The target is the regulatory protein RecX from Oscillospiraceae.

Target sequence: MRITDLSRTKRGRYAVSVEGQYLFSLHEEVFYTARLAVGMDLSVEELEALRRESDYKTAKERALRLLSARGYTAHQLKEKLSRYADEGASQAAVDRMEELGLVNDGDYAFCCARDLYNLKHYSPRRIEQELQRRGIPQDICREAAAQFDEEETQSQLEGVIRRKYLRYLGEEKGWNKTVGALSRLGYSYDQIKSAIRRVMEEEEAD

Starting binder sequence: MEIEEIIEELEELREESAEVFPGGDSRPVRNLRRRFRRLAVEALRSGGSEEELDEVIEAFRRNFTRLYRRYKRRRRRRR

Here is the predicted structure of the unmutated complex.
Amino acid sequence: MRITDLSRTKRGRYAVSVEGQYLFSLHEEVFYTARLAVGMDLSVEELEALRRESDYKTAKERALRLLSARGYTAHQLKEKLSRYADEGASQAAVDRMEELGLVNDGDYAFCCARDLYNLKHYSPRRIEQELQRRGIPQDICREAAAQFDEEETQSQLEGVIRRKYLRYLGEEKGWNKTVGALSRLGYSYDQIKSAIRRVMEEEEAD
Amino acid sequence: MEIEEIIEELEELREESAEVFPGGDSRPVRNLRRRFRRLAVEALRSGGSEEELDEVIEAFRRNFTRLYRRYKRRRRRRR
């Protein structure tokens, strides 16, 4: 297939036409490295290789721009890149960001779990579910949630009850509302019941 | 910022991260991770070679992994 036109379209890209037809645009680095010129004859395989390399360079540049603003899980970053490159190029860019340490689902999950526990008062079970929803592999989610053992979880739940729900427990419908709210945070009925009992015993001794 | 200055700050941050032990609080680890990400991205976007930065970035990544493992080990010992 013979290149019939090469023209710069926008900063950083070149439009390539083959046999009188527009084919694709290339990242300028790929264009220059390949030393493309009008009249060159390239195979379908060579043209596709150029396209794939260009998509990878584009995805990588976009990934770096996204990561300059915030952190992402591998899944989240891949989803964001899908607008700019095909699935293979997007995955390759994410893999490269993982090699560089700019994406690390383990570190993300560990820190995010801490935030969910401290700020949202989620149980470890609810934390694991939230991390899975963000696309983190299950074994990583489980390990991150396991940083909170049963004793720590019980103490957290008792603290939430004492601070936010103690005044409602004397009201006619307050028990069910309290159980419902805490259940939505991922605590089991047995955990909630035990925690309420312990808080009420402590308040009576005071 | 010049690429050489960014590399120097990454080396300083790497040394700082080796001394940090989070003690049950993820904020110090998260803050160091954020600073690393910003500096590394800035270096790569400023035309820095991935090869020139590779050893610093890899060593920094290894140090963050060690901090996480130290944190897990310390919590188990408290039991």

All the structures and effects on binding described here are predicted by computation, and none has been measured.

The first design makes the changes R61->E and R79->K in the binder's third helix and tail, where R61 rests against target G101 and R79 against target D149. It is predicted to bind worse than the starting sequence, which remains the parent. K79 forms a salt bridge with D149, but E61 lies near target D107, and binder G24 and R37 lose hydrogen bonds. Repulsion between the acidic side chains is a plausible cause.

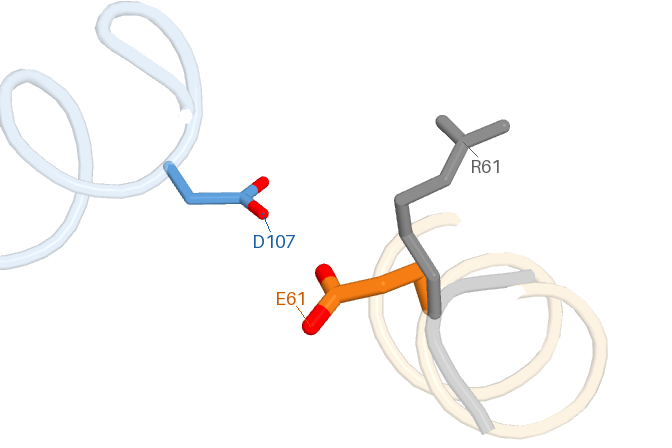
R61->E near target D107, with the old binder laid onto the new pose; the old side chain is gray, the new one orange and target residues blue. Throughout, dashed lines are the polar contacts of just the one model drawn; the text counts only contacts that most of the models share.

The next design combines R75->H with R79->N. Binder R75 pairs with target E152 and hydrogen-bonds to the backbone of Q147, while sitting close to the like charge of R114. Predicted binding is essentially unchanged, and the parent sequence stays. H75 only grazes target R114 and Q147, and N79 leaves D149. This end of the binder may contribute little, or the lost attraction and repulsion may cancel.

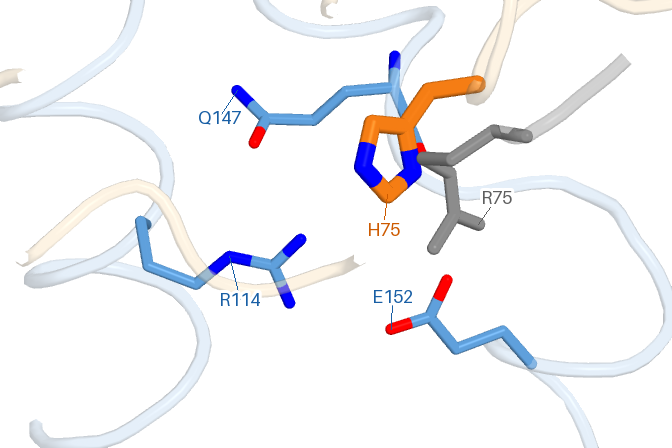
R75->H with target R114, Q147 and E152.

E8->R, D54->R and Y68->Q alter all at once a first-helix residue with no lasting target contact, a salt bridge to target R96 and a ring lying on target F110. The design is predicted to bind better and becomes the parent sequence. Neither new arginine finds a steady partner, Q68 still lies on F110, and binder R30 packs against target D115. The contacts do not explain the gain, and no single change can be credited.

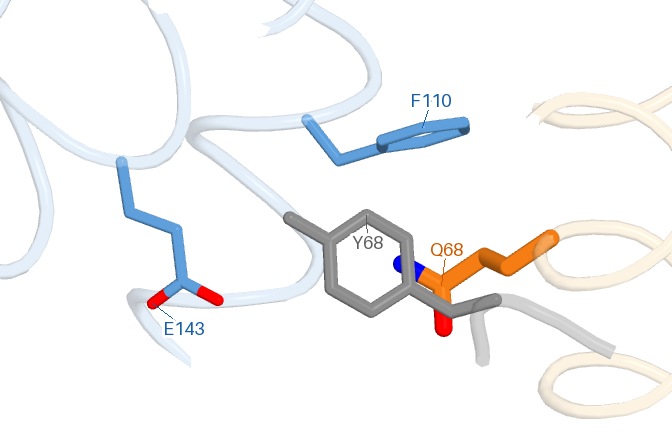
Y68->Q with target F110 and E143.

R37->K is paired with Y71->L. In the second helix, R37 hydrogen-bonds to the backbone of target L67 and packs against L67, R70, G71 and L102; binder Y71 touches target F110 and hydrogen-bonds to R114. Together the changes are predicted to destabilize the complex, so they are dropped. K37 makes only glancing contact, and L71 keeps F110 but loses R114. Either loss could be responsible.

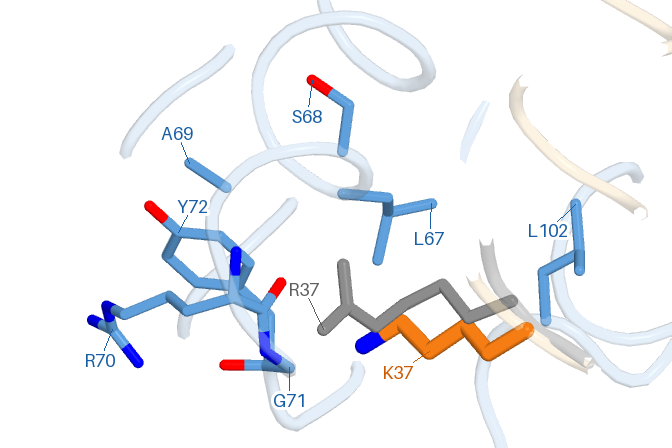
R37->K with target residues L67 through Y72 and L102.

In the parent sequence, R61 now forms a salt bridge with target D107, and R79 has no stable partner. A design with R61->K and R79->Y is predicted to bind about as well and is not adopted. K61 hydrogen-bonds to the backbone of target E99 and touches G101, while Y79 stays unengaged. Lysine may be tolerated because it keeps the positive charge and finds other contacts.

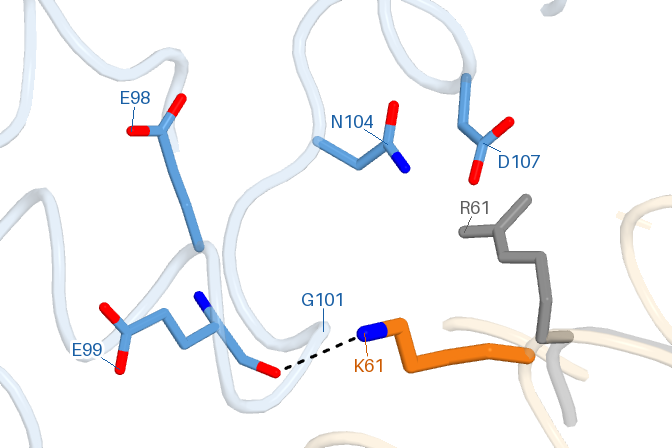
R61->K with target E98, E99, G101, N104 and D107.

Another design carries S26->D, E50->Y and R61->H. S26 touches target R114 and hydrogen-bonds to D115, E50 forms salt bridges with target K60 and R96 beside L100, and R61 pairs with D107. Predicted binding is far worse, and the parent sequence stands. D26 gains a salt bridge with R114, Y50 packs on target R96, E99 and L100, and H61 hydrogen-bonds to G101 and D107. These contacts apparently cannot replace the charge pairs at positions 50 and 61.

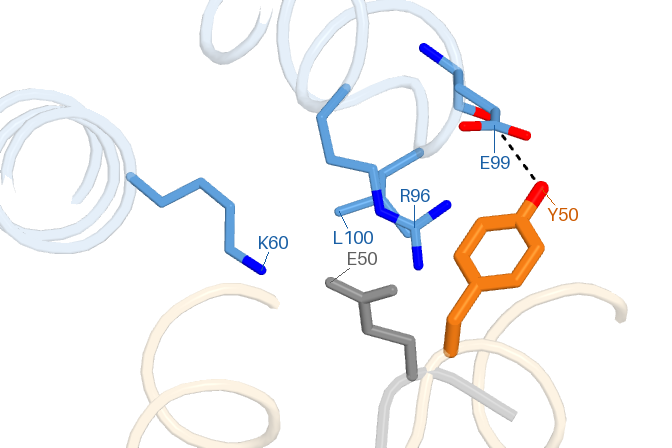
E50->Y with target K60, R96, E99 and L100.

E50->D shortens the acid that reaches target K60 and R96, and I57->Y enlarges a neighbor resting on target L100. The pair is predicted to bind worse and is set aside. D50 keeps R96 but loses K60, while Y57 moves to target G101 and hydrogen-bonds to N104. Binder V41 and R45 also lose some packing, suggesting that the shorter acid or the bulkier ring disturbs the fit nearby.

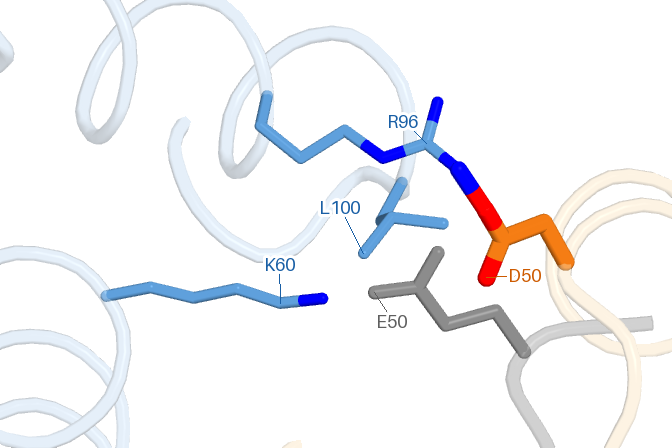
E50->D with target K60, R96 and L100.

R30->Q, R38->L and F64->G come next. R30 touches target C111 and pairs with D115, R38 skims target S68 and A69, and binder F64 lies over target D107 and C111. The changes are predicted to destabilize the complex and are discarded. L38 packs on S68, but Q30 retains only C111 and G64 loses its hold on the target. The missing salt bridge and ring are likely costs, and glycine may also loosen the helix.

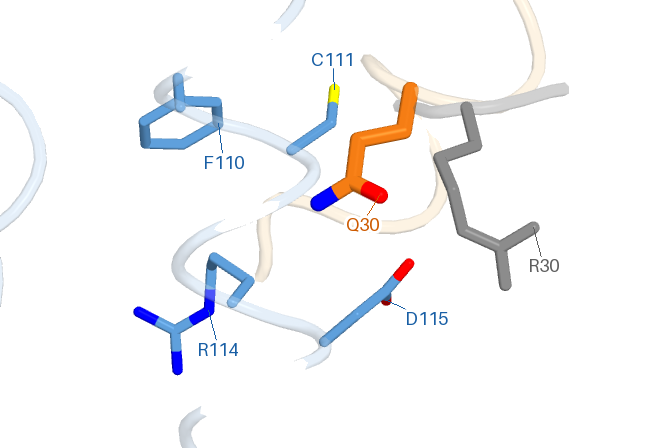
R30->Q with target F110, C111, R114 and D115.

V41->P accompanies a repeat of E50->D, the acid facing target K60 and R96. V41, in the second helix, nestles among target L64, L67, S68 and L102. This design is predicted to bind far worse, and the parent sequence is kept. No reliable bound arrangement emerges. Proline lacks the backbone hydrogen that a helix needs, so it probably distorts this segment, although D50 may add to the damage.

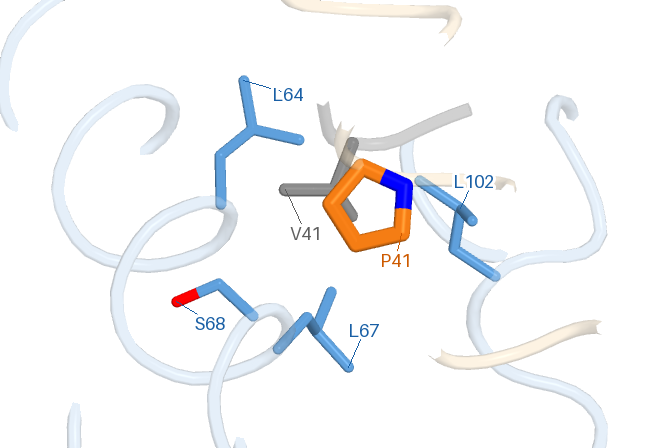
V41->P laid onto the earlier design's pose, with target L64, L67, S68 and L102.

The following design has G24->T, R45->F and F64->Y. The backbone of loop residue G24 hydrogen-bonds to target N118, R45 lies on target L64 near the positive R65, and F64 covers target D107 and C111. It is predicted to bind worse and goes no further. T24 adds a backbone hydrogen bond to target R114, F45 packs on target E61, L64 and R65, and Y64 keeps the old contacts. Nothing in these contacts accounts for the decline.

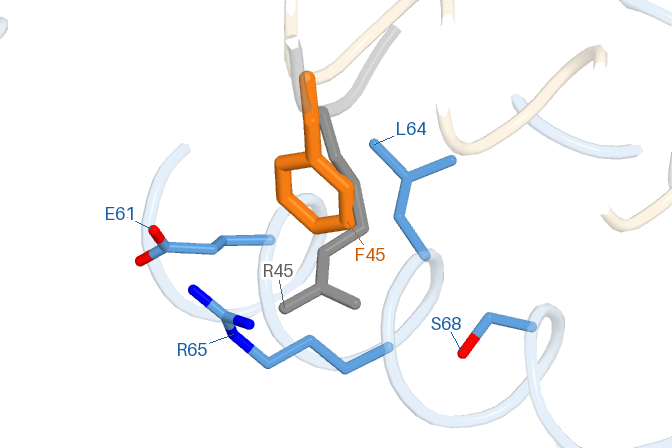
R45->F with target E61, L64, R65 and S68.

E11->R reverses a charge with no steady target contact, and V29->I enlarges a side chain touching target F110. The predicted stability of the complex stays about the same, as does the choice of parent. R11 remains unengaged and I29 only brushes F110, so neither position seems to bear much load.

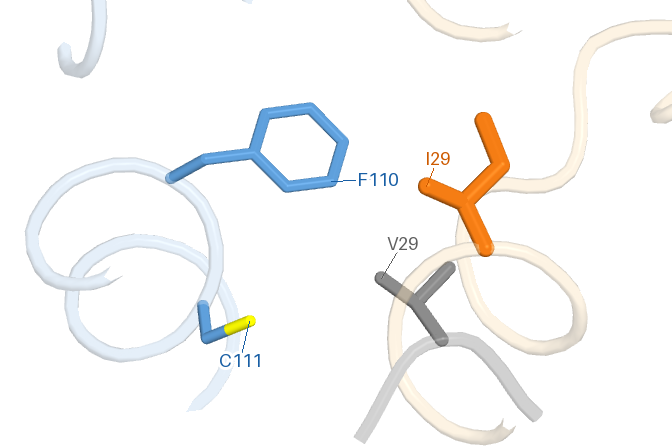
V29->I, made alongside E11->R, with target F110 and C111.

V29->I appears again, now with F36->D, which replaces a ring lying against target G101 and L102. The design is predicted to bind much like the parent sequence and is not retained. I29 grazes target C111 and D36 has no lasting contact. Binder F60 now packs on L102, perhaps compensating. Binder E50 also loses its salt bridges here, a caution against treating them as indispensable.

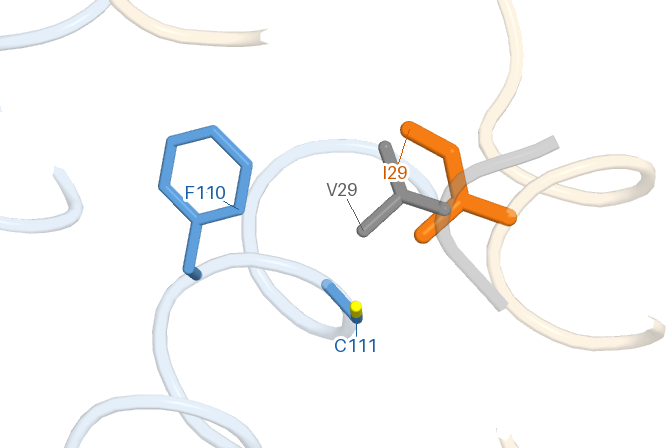
V29->I, made alongside F36->D, with target F110 and C111.

V41->F, Q68->W and R79->H change the valine among the target's leucines, the glutamine on target F110 and the free tail. The result is predicted to bind worse, leaving the parent sequence in place. W68 touches target D107 and F110, and H79 finds no partner. F41 contacts target L64, R65 and S68 but loses L67 and L102, which suggests that a ring is too large for the recess that valine fills.

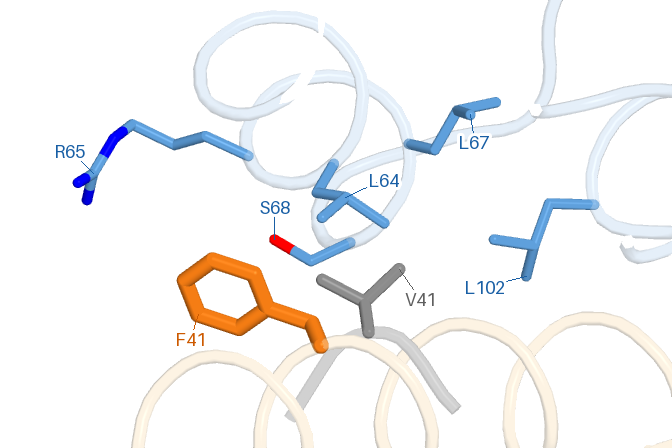
V41->F with target L64, R65, L67, S68 and L102.

G24->D, L44->P and F64->L affect the loop bonded to target N118, a second-helix leucine on target L64, and the ring over target D107 and C111. They are predicted to destabilize the complex severely and are rejected. The binder has no dependable placement on the target. A proline within the contacting helix is again the leading suspect, though the other changes cannot be cleared.

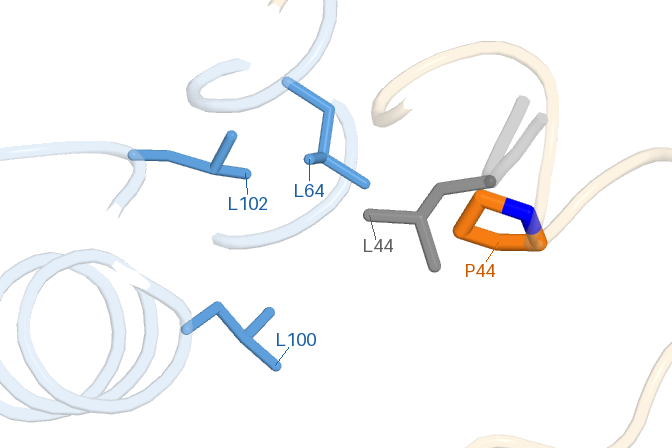
L44->P with target L64, L100 and L102.

With E50->L and R75->K, the design replaces the acid between target K60 and R96 and an arginine now hydrogen-bonded to the backbone of target A146. Predicted binding is worse, so neither change is kept. K75 makes a similar bond to target Q147, whereas L50 has no steady contact. Since position 75 tolerated histidine earlier, the loss of the glutamate is the likelier cause.

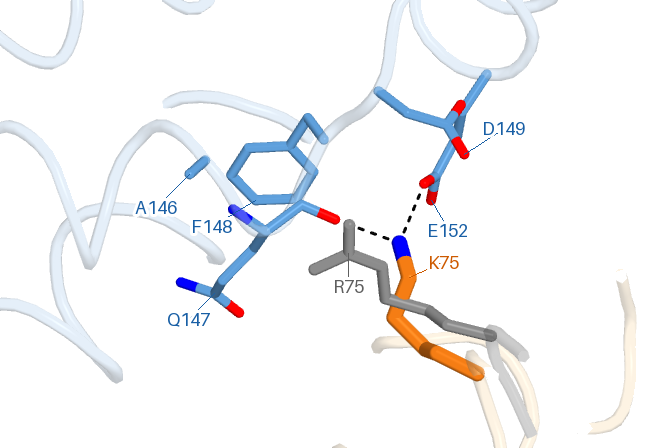
R75->K with target A146, Q147, F148, D149 and E152.

L67->W and Q68->M alter adjacent residues of the third helix, where binder L67 has no stable target contact and Q68 touches target F110. These changes are predicted to stabilize the complex, and the design becomes the parent sequence. Both W67 and M68 pack on F110, and binder R54 now touches target L100. A broad ring and a flexible nonpolar chain probably cover the phenylalanine better, though their separate shares are unknown.

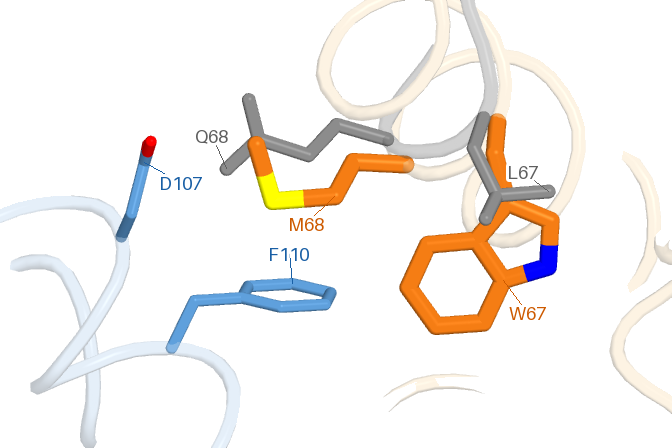
Q68->M and L67->W with target D107 and F110.

R37->L is combined with E51->K. R37 hydrogen-bonds to the backbone of target L67 and lies against R70 and G71, while E51 makes faint contact with target R96. The design is predicted to bind better and takes over as the parent sequence. L37 only skims target G101 and L102, and K51 has no steady partner. Elsewhere, binder R30 gains packing on target C111 and R114, and R45 hydrogen-bonds to target S68. The benefit may be indirect; R37 is evidently dispensable, which shifts suspicion for the earlier decline toward Y71->L or the lysine itself.

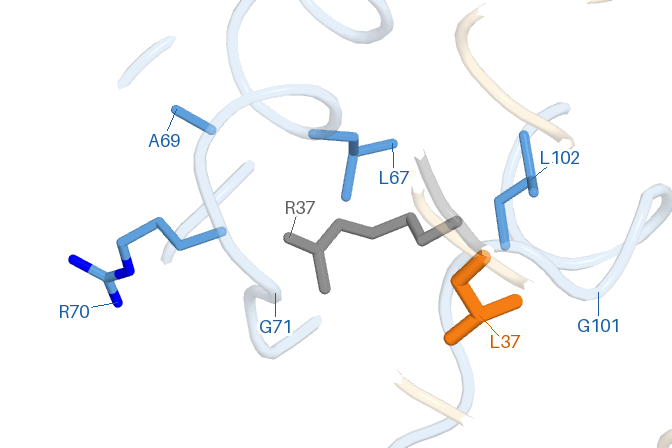
R37->L with target L67, A69, R70, G71, G101 and L102.

A further design carries R45->K, E50->D and R61->N. R45 packs on target L64 and R65 and bonds to S68, E50 pairs with target K60 and R96 and touches L100, and R61 pairs with target D107. It is predicted to bind worse, and the parent sequence is retained. K45 keeps only L64, D50 holds its salt bridges but leaves L100, and N61 trades D107 for a hydrogen bond to the backbone of target G101. The shorter side chains seem to give up useful reach.

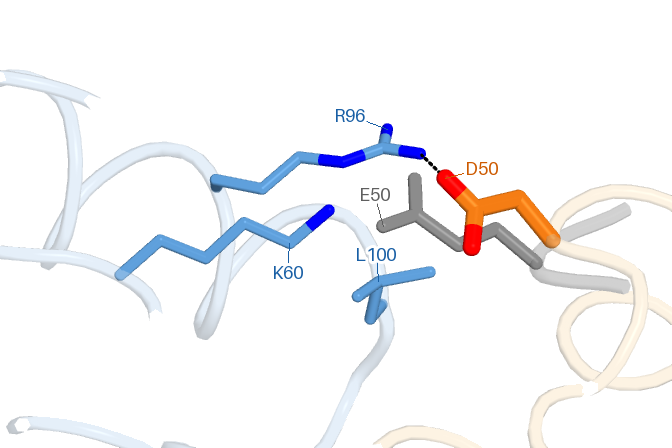
E50->D with target K60, R96 and L100.

The best design overall carries E8->R, R37->L, E51->K, D54->R, L67->W and Y68->M. It is predicted to bind far better than the starting sequence, with a confidently modelled interface.

Final binder sequence: MEIEEIIRELEELREESAEVFPGGDSRPVRNLRRRFLRLAVEALRSGGSEKELREVIEAFRRNFTRWMRRYKRRRRRRR

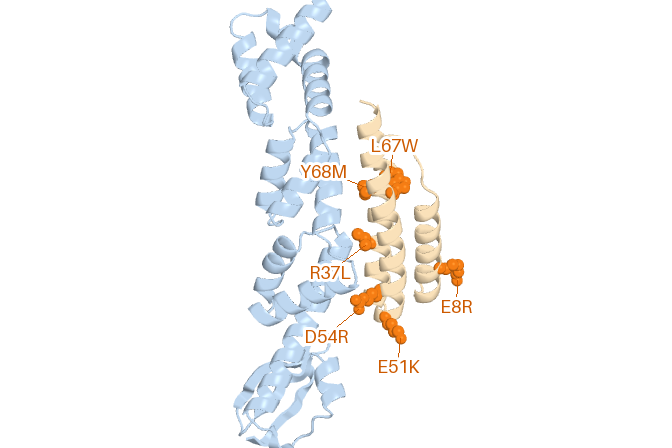
The whole final complex, with the target pale blue, the binder pale orange and the side chains that differ from the start as orange spheres.

The predictions favor a binder whose second and third helices cover the target's patch of L64, L67, L100 and L102 with aliphatic side chains: a compact valine at 41, leucine at 44 and isoleucine at 57. Toward the other end of the site, they favor phenylalanine at 64 over target D107 and C111, and tryptophan at 67 with methionine at 68 near target F110.

Around this packing, the preferred designs keep arginine at 30 for target D115, arginine at 45 along target L64 and S68, a positive residue at 61 near target D107, and glutamate at 50 facing target K60 and R96. Every design that replaces that glutamate is predicted to bind worse, though always in company with other changes. Binder positions 11, 29, 36, 75 and 79 appear more forgiving, and 37 does not need arginine. The predictions argue against proline in the second helix, bulky rings at 41 or 57, an acid at 61, and removal of the ring at 64.